Engineer: The target is a bacterial DUF4280 domain-containing protein: MANYLTTTSTILCPHGGRANLLTSNTKVFANGSPILLASDIHTVIGCPFTLPNGKPSPCIRIEWSAGSTQTSANSRAPLLKNSIGKCYNAENAIQGVAIIANSQMKASAL

The starting nanobody, numbered sequentially along its chain, is: QVQLQESGGGLVQAGGSLRLSCAASGTIFSIHMMGWYRQAPGKEREFVAAILSDGFLAYADSVKGRFTISRDNAKNTVYLQMNSLKPEDTAVYYCAVNARTRDGPGYFMYWGQGTQVTVSS

A model of the two together, with the target as the first chain:
């Protein structure tokens, strides 16, 4: 079992913006959800980050490293829990590394 | 204008527990995120856990099921309950807060000074 990322994964920017996990993949699934590809563009929503000089600088997208896998080199590689995503602002500046996490909408104990 | 005070670190044997606290003070208008990062010697700072303003919880895979993040909104305080500690959890733990001050132009990232957690075998 590979540690695939899917449309139901949790991915954030370092500032708490949330990735919208769309994929062009309609055919390969893990645990009932489509897997994400390194070629997918994942927009970031809700990042409120502001630079020290007061300029708004939200993360707006994540771009993934084309993994050094034994499969296709650039566009069809699946994303894994060990994949590295760079978070960019609208000026194409890297603002940190994407957080690949597990999520709960509520506390674990009810 | 935002200050973070971390506490709760220390030395503990493997399998033990610690509870970290981070209190945010100052002219805080709104908090978007409170969380914890950690940095072991010679390694990059890595994400541990976060709680967002709408109650959304996120955990690094390496701490899932062992660590629990929570907050007390009345005190602007975030907690990290760390159970089943392992030697690889040894690091300086940093509180991180994304917050807007009353007079500030937007949301900034604030960092604590760090608290040492050492897990002995």
């Amino acid at each position: 079992m590979a540690n695939y990322l899917t449309t139901t994964s949790t991915i954030l920017c370092p500032h708490g913006g949330r990735a919208n996990l769309l994929t062009s993949n309609t055919k390969v699934f893990a645990n009932g959800s489509p897997i994400l590809l390194a070629s997918d563009i994942h927009t970031v929503i809700g990042c409120p980050f502001t630079l020290p000089n007061g300029k708004p600088s939200p993360c707006i997208r994540i771009e993934w490293s084309a993994g050094s896998t034994q499969t296709s080199a650039n566009s069809r590689a699946p994303l894994l829990k060990n994949s590295i995503g760079k978070c960019y602002n609208a000026e194409n500046a890297i603002q940190g590394v994407a957080i690949i996490a597990n999520s709960q909408m509520k506390a674990s104990a009810l | 204008q935002v200050q973070l005070q971390e506490s709760g670190g220390g030395l503990v044997q493997a399998g033990g527990s610690l509870r970290l606290s981070c209190a945010a003070s100052g002219t805080i208008f709104s908090i978007h995120m409170m969380g914890w990062y950690r940095q072991a010697p010679g390694k990059e700072r890595e994400f541990v856990a976060a709680i967002l303003s709408d109650g959304f919880l996120a955990y690094a895979d390496s701490v899932k099921g062992r660590f629990t993040i929570s907050r007390d909104n009345a005190k602007n305080t975030v907690y990290l309950q760390m159970n089943s500690l392992k030697p690889e959890d040894t690091a300086v733990y940093y509180c991180a807060v994304n917050a807007r001050t009353r007079d500030g132009p937007g949301y900034f990232m604030y960092w604590g000074q760090g608290t040492q957690v050492t897990v002995s075998s």

Analyst: All structures and binding outcomes here are predictions, with no affinity measurements behind them.

Engineer: What does mutating the binder's Leu52 to Ser in CDR2 do?

Analyst: Leu52 only grazes the target's Gly16 and Arg18, yet predicted affinity falls. The variant has no reliable pose, so contacts cannot explain why.

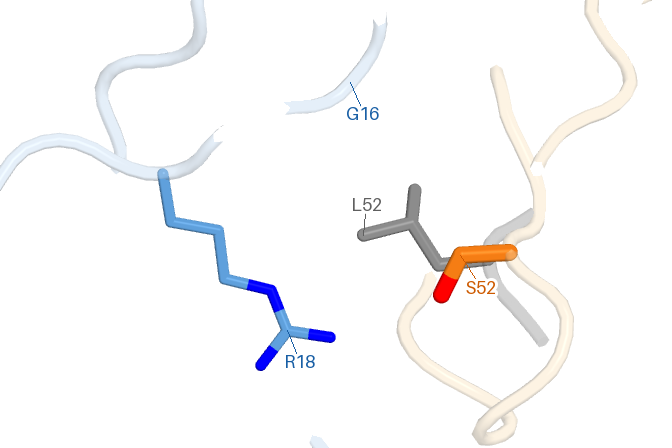
Leu52 to Ser near Gly16 and Arg18, with the old side chain gray, the new one orange and target residues blue. Each close-up shows one of several predicted models, with close polar atoms joined by dashes; only those that persist from model to model count as bonds in the text.

Engineer: And Phe56 to Ile, also in CDR2?

Analyst: The ring rests against the target's Thr10, Arg18 and Ser103. Ile ranks lower, with its placement uncertain. Branching close to the backbone may fit poorly here.

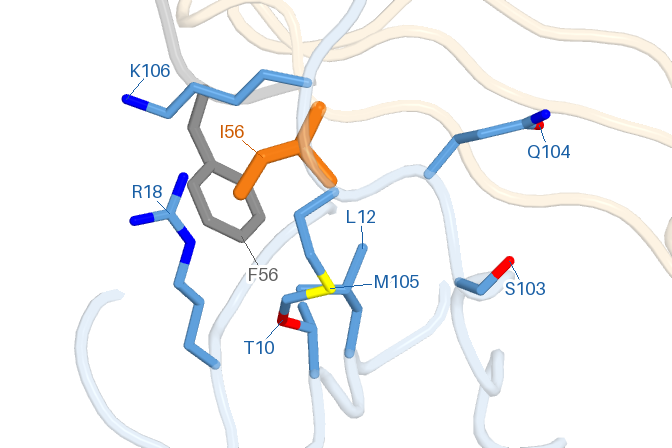
Phe56 to Ile near the target's Thr10, Arg18 and Ser103.

Engineer: What about Met109 to Gln in CDR3?

Analyst: Met109 lies against the target's His15 and Phe49. Predicted binding is improved, and Gln is carried forward. It hydrogen bonds to the target's Pro14 backbone, while the binder's Asn98 gains contact with His15. A polar group may suit this spot.

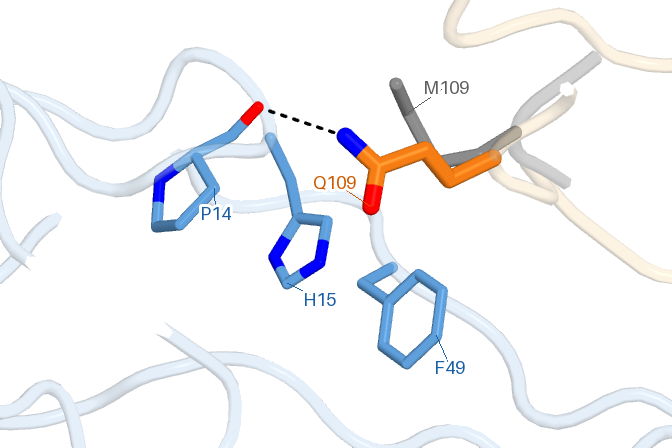
Met109 to Gln near the target's Pro14, His15 and Phe49.

Engineer: Suppose we change Phe56 to Trp?

Analyst: Phe56 now contacts the target's Thr10, Arg18 and Met105. The modelled interaction gets much weaker, and no dependable pose emerges. The double ring is possibly too bulky.

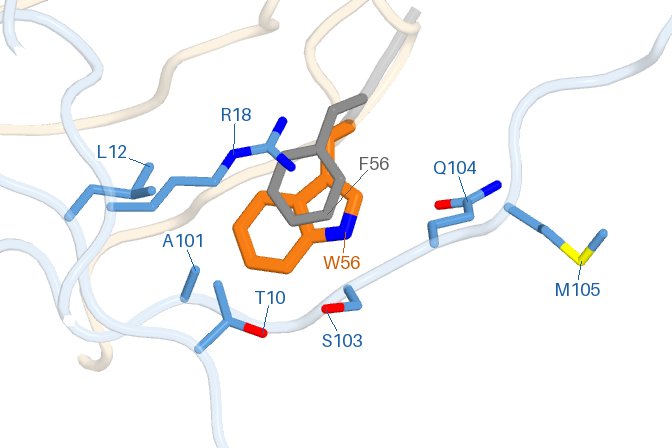
Phe56 to Trp near the target's Thr10, Arg18 and Met105.

Engineer: How does Asn98 to Ile in CDR3 fare?

Analyst: Asn98 touches the target's His15. Predicted affinity rises, making this the best design so far. Ile keeps that contact, although the binder's Gln109 loses its hydrogen bond. A nonpolar side chain probably sits better against the histidine ring.

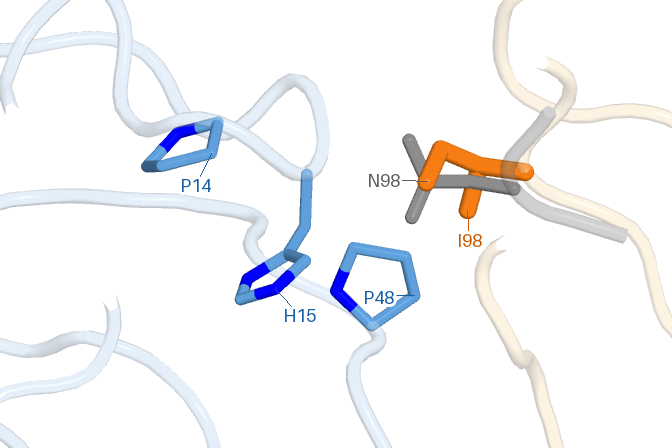
Asn98 to Ile near the target's Pro14, His15 and Pro48.

Engineer: What happens with His32 to Tyr in CDR1?

Analyst: His32 hydrogen bonds to the target's Gly16 backbone and nestles against Gly16 and Pro48. The mutation is predicted to be neutral, so His stays. Tyr preserves these contacts and adds a bond to the target's Gly46 backbone, which may merely replace one to water.

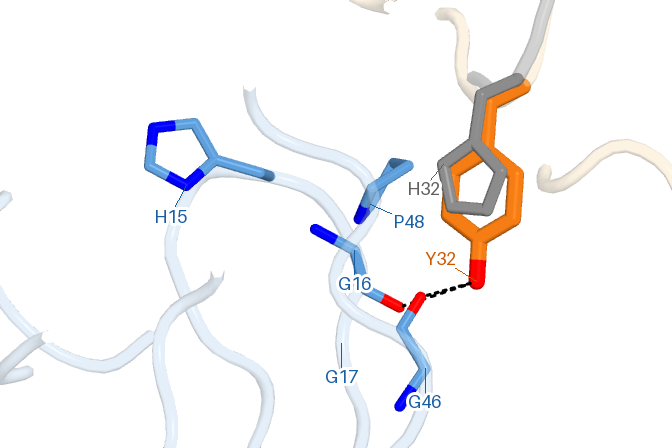
His32 to Tyr near the target's Gly16, Gly46 and Pro48.

Engineer: And Phe108 to Ile in CDR3?

Analyst: Phe108 covers the target's loop residues Thr50, Leu51 and Pro52. Predicted binding is essentially unchanged, and Phe remains. Ile just brushes Thr50 and Pro52, and the binder's His32 loses its hydrogen bond, suggesting these contacts contribute little.

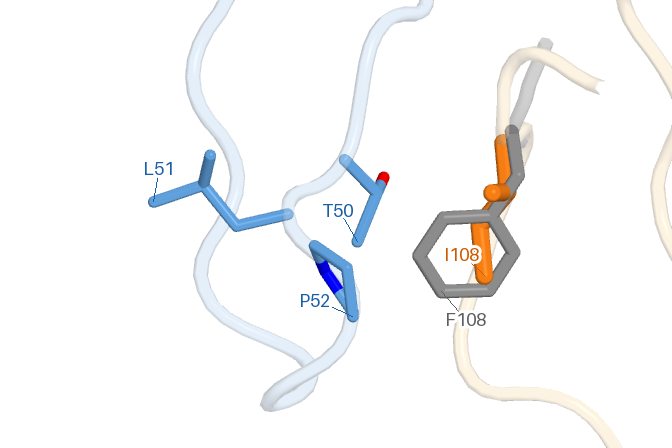
Phe108 to Ile near the target's Thr50, Leu51 and Pro52.

Engineer: What about Tyr59 to Trp in CDR2?

Analyst: In the best design so far, Tyr59 makes only glancing contact with the target's Ala101 and Asn102. The modelled interaction gets stronger, so Trp is adopted. Its backbone hydrogen bonds to Asn102, and it lies along Asn102, Ser103 and Gln104. The broad ring probably covers this strand better, even though the binder's Lys64 loses contact with Asn102.

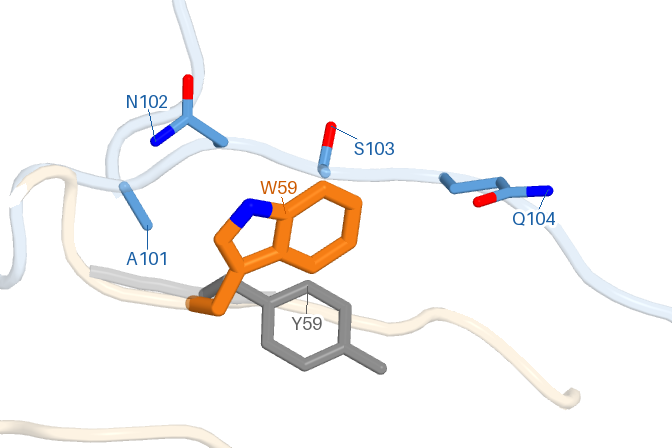
Tyr59 to Trp near the target's Asn102, Ser103 and Gln104.

Engineer: What does Ile98 to Thr do?

Analyst: Ile98 leans on the target's His15. The change is predicted to be deleterious. Thr hardly reaches Pro14, His15 or Pro48, and although the binder's Gln109 regains its Pro14 bond and touches His15, that apparently cannot replace nonpolar packing at 98.

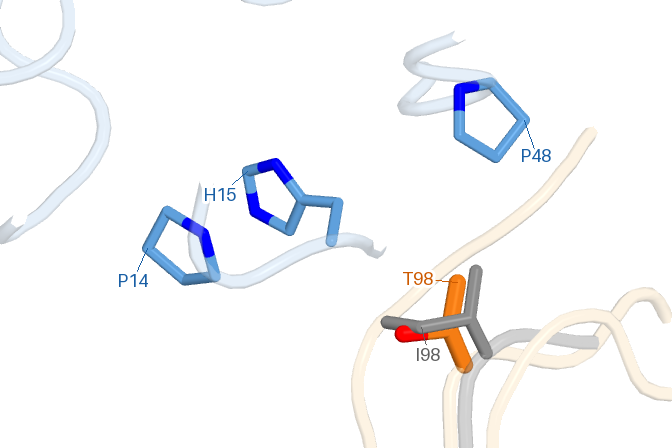
Ile98 to Thr near the target's Pro14, His15 and Pro48.

Engineer: And Phe108 to Tyr?

Analyst: Phe108 still spans the target's Thr50 through Pro52. The variant ranks about level and is not kept. Tyr retains only the Pro52 contact, again suggesting a tolerant position.

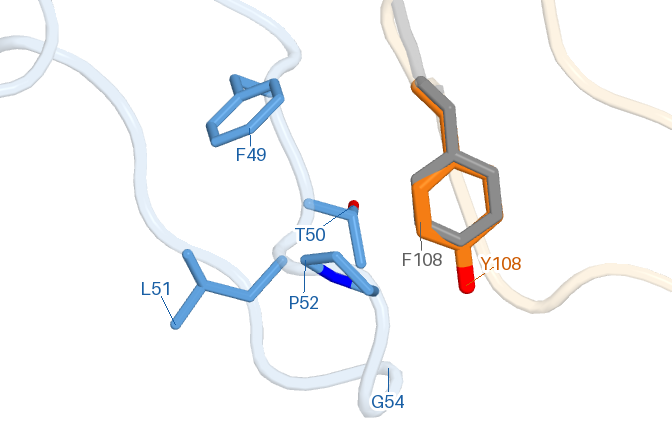
Phe108 to Tyr near the target's Thr50, Leu51 and Pro52.

Engineer: How about Trp59 to Asn?

Analyst: Trp59 stretches along the target's Asn102 through Gln104. Predicted affinity falls. Asn keeps a backbone bond to Asn102 but loses the packing, and the binder's Gly55 loses its backbone bond to the target's Lys106. The ring may help seat CDR2 as a whole.

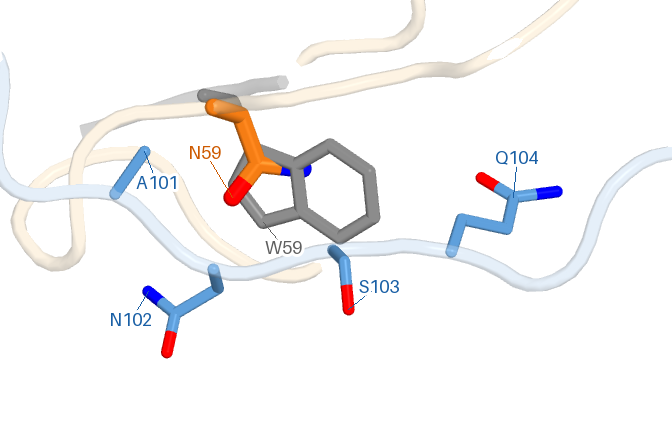
Trp59 to Asn near the target's Asn102, Ser103 and Gln104.

Engineer: Suppose we mutate Ile98 to Phe?

Analyst: Ile98 contacts just the target's His15. Predicted binding is sharply reduced. Phe reaches Pro48 and Phe49 as well, but the binder's His32 loses both its bond and its packing with the target's Gly16. The ring probably crowds the site.

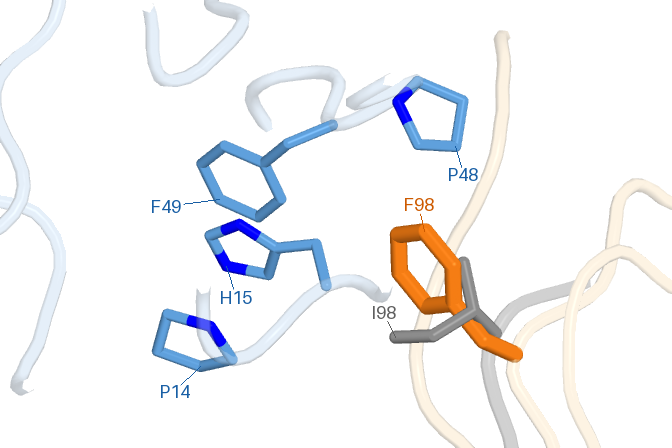
Ile98 to Phe near the target's His15, Pro48 and Phe49.

Engineer: What about Tyr107 to Gly in CDR3?

Analyst: Tyr107 rests on the target's Pro48, and its backbone hydrogen bonds to Thr50. Predicted affinity holds about steady, and Tyr stays. Gly keeps the Thr50 bonds and adds a backbone bond to Pro48, so the main chain seems to matter more than the ring.

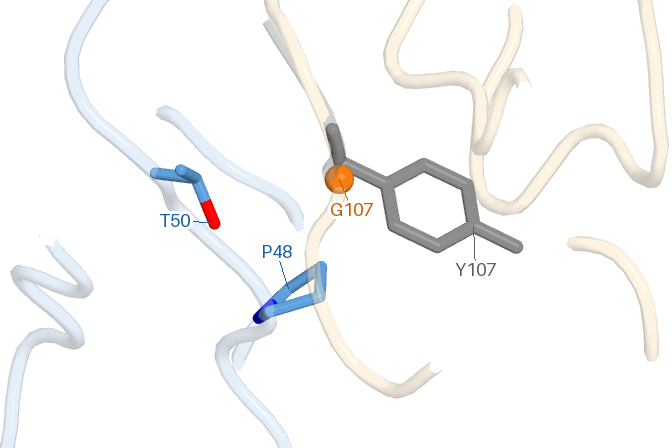
Tyr107 to Gly near the target's Pro48 and Thr50.

Engineer: And Ile98 to Val?

Analyst: Ile98's partner is again the target's His15. This is predicted to be neutral, leaving Ile in place. Val maintains the contact, and the binder's Gln109 recovers its Pro14 bond. Val is shaped like Thr, so their different outcomes suggest that nonpolar character matters.

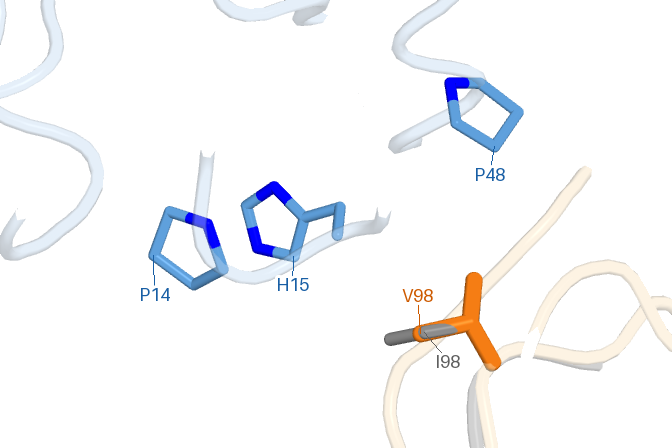
Ile98 to Val near the target's Pro14, His15 and Pro48.

Engineer: How does Leu57 to Val in CDR2 fare?

Analyst: Leu57 pairs its backbone with the target's Gln104 and touches Lys106. The variant ranks much the same, so Leu remains. Val preserves both interactions, which apparently do not need the longer side chain.

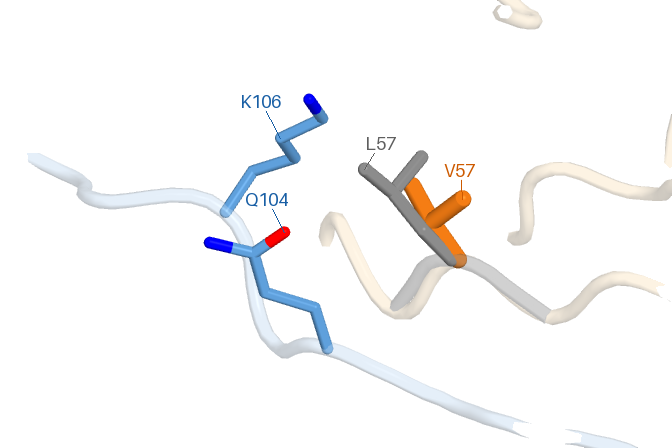
Leu57 to Val near the target's Gln104 and Lys106.

Engineer: What happens with Trp59 to Val?

Analyst: Trp59 bonds to the target's Asn102 and covers it along with Ser103 and Gln104. The modelled interaction gets weaker. Val keeps the hydrogen bonds but packs only against Gln104, and the bond from the binder's Gly55 to the target's Lys106 disappears. Being nonpolar seems insufficient without a broad surface.

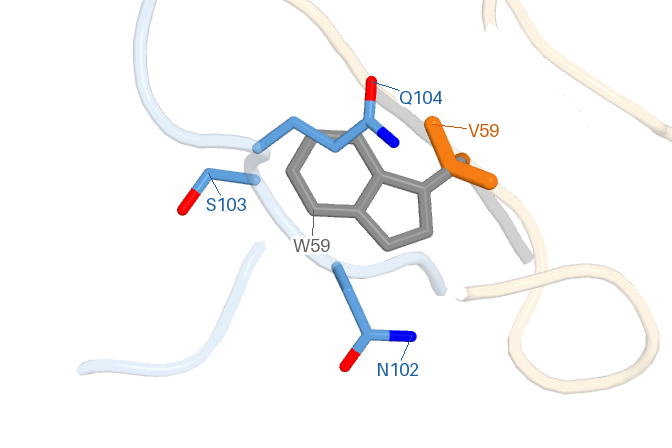
Trp59 to Val near the target's Asn102, Ser103 and Gln104.

Engineer: And Phe56 to Leu?

Analyst: Phe56 now sits among the target's Thr10, Arg18, Ser103 and Met105. The mutation is predicted to be beneficial and joins the best design so far. Leu keeps all those contacts except Thr10. It may fit because it is smaller than Phe or Trp and branches farther out than Ile, though Ile and Trp were assessed in earlier backgrounds.

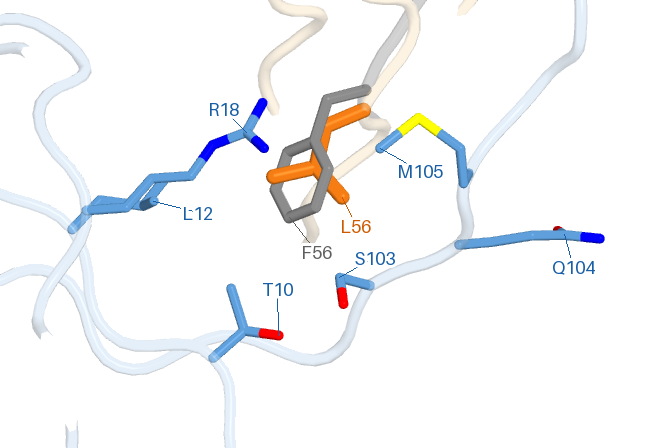
Phe56 to Leu near the target's Thr10, Arg18, Ser103 and Met105.

Engineer: What about Gln109 to Asn?

Analyst: By now Gln109 only skims the target's Pro14, His15 and Phe49. Predicted binding is about unchanged, and Gln stays. Asn is similarly marginal against His15 and Phe49, so either amide seems acceptable.

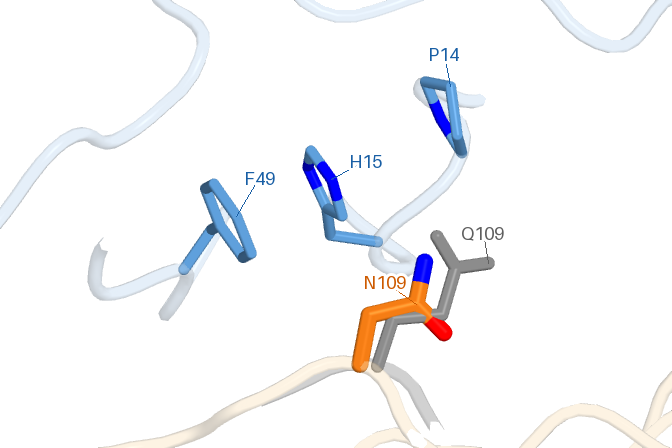
Gln109 to Asn near the target's Pro14, His15 and Phe49.

Engineer: And His32 to Tyr in this background?

Analyst: His32 still bonds to the target's Gly16 backbone and contacts Gly16 and Pro48. The ranking hardly moves, so His is retained. Tyr again adds the bond to the target's Gly46, with no evident benefit, while the binder's Leu57 loses contact with Lys106.

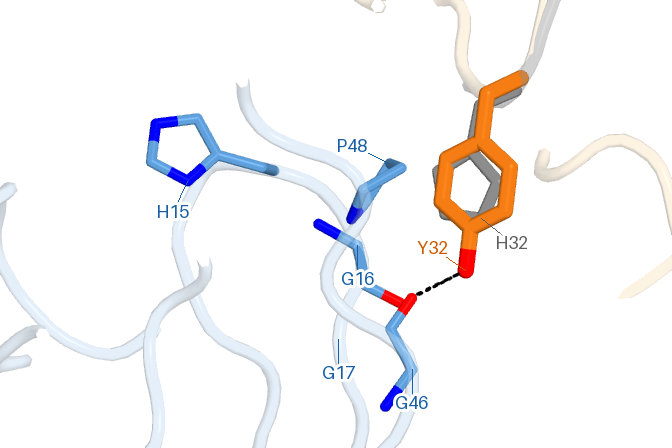
His32 to Tyr near the target's Gly16, Gly46 and Pro48.

Engineer: Which design is best overall?

Analyst: The one combining Met109 to Gln, Asn98 to Ile, Tyr59 to Trp and Phe56 to Leu. It ranks far higher than the start, and its predicted interface is confident: QVQLQESGGGLVQAGGSLRLSCAASGTIFSIHMMGWYRQAPGKEREFVAAILSDGLLAWADSVKGRFTISRDNAKNTVYLQMNSLKPEDTAVYYCAVIARTRDGPGYFQYWGQGTQVTVSS

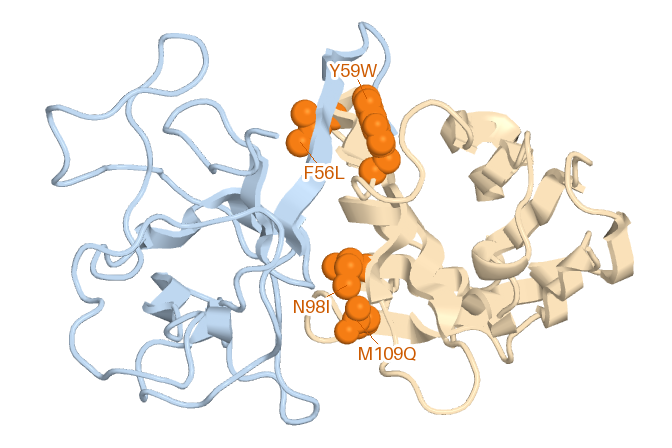
The final complex, with the target pale blue, the binder pale orange and the side chains that differ from the start as orange spheres.

Engineer: What does this target want from a binder?

Analyst: The predictions favor CDR2 running along the target's Asn102 to Lys106 strand, held by backbone hydrogen bonds from binder positions 55, 57 and 59. They prefer broad Trp at 59 and Leu at 56, with Leu retained at 52. The binder's Asp54 and Asp61 form salt bridges with the target's Arg18 and Lys81, though no variant tests them.

At the target's His15, they favor a compact nonpolar side chain, Ile or Val, at binder position 98, with an amide at 109. His or Tyr at 32 meets the target's Gly16, and the backbone at 107 engages its Thr50, while the side chains at 57, 107 and 108 tolerate the changes tried.

They disfavor Ser at 52, Ile or Trp at 56, small residues at 59, and polar residues or bulky Phe at 98. Extra contacts alone do not ensure stronger predicted binding.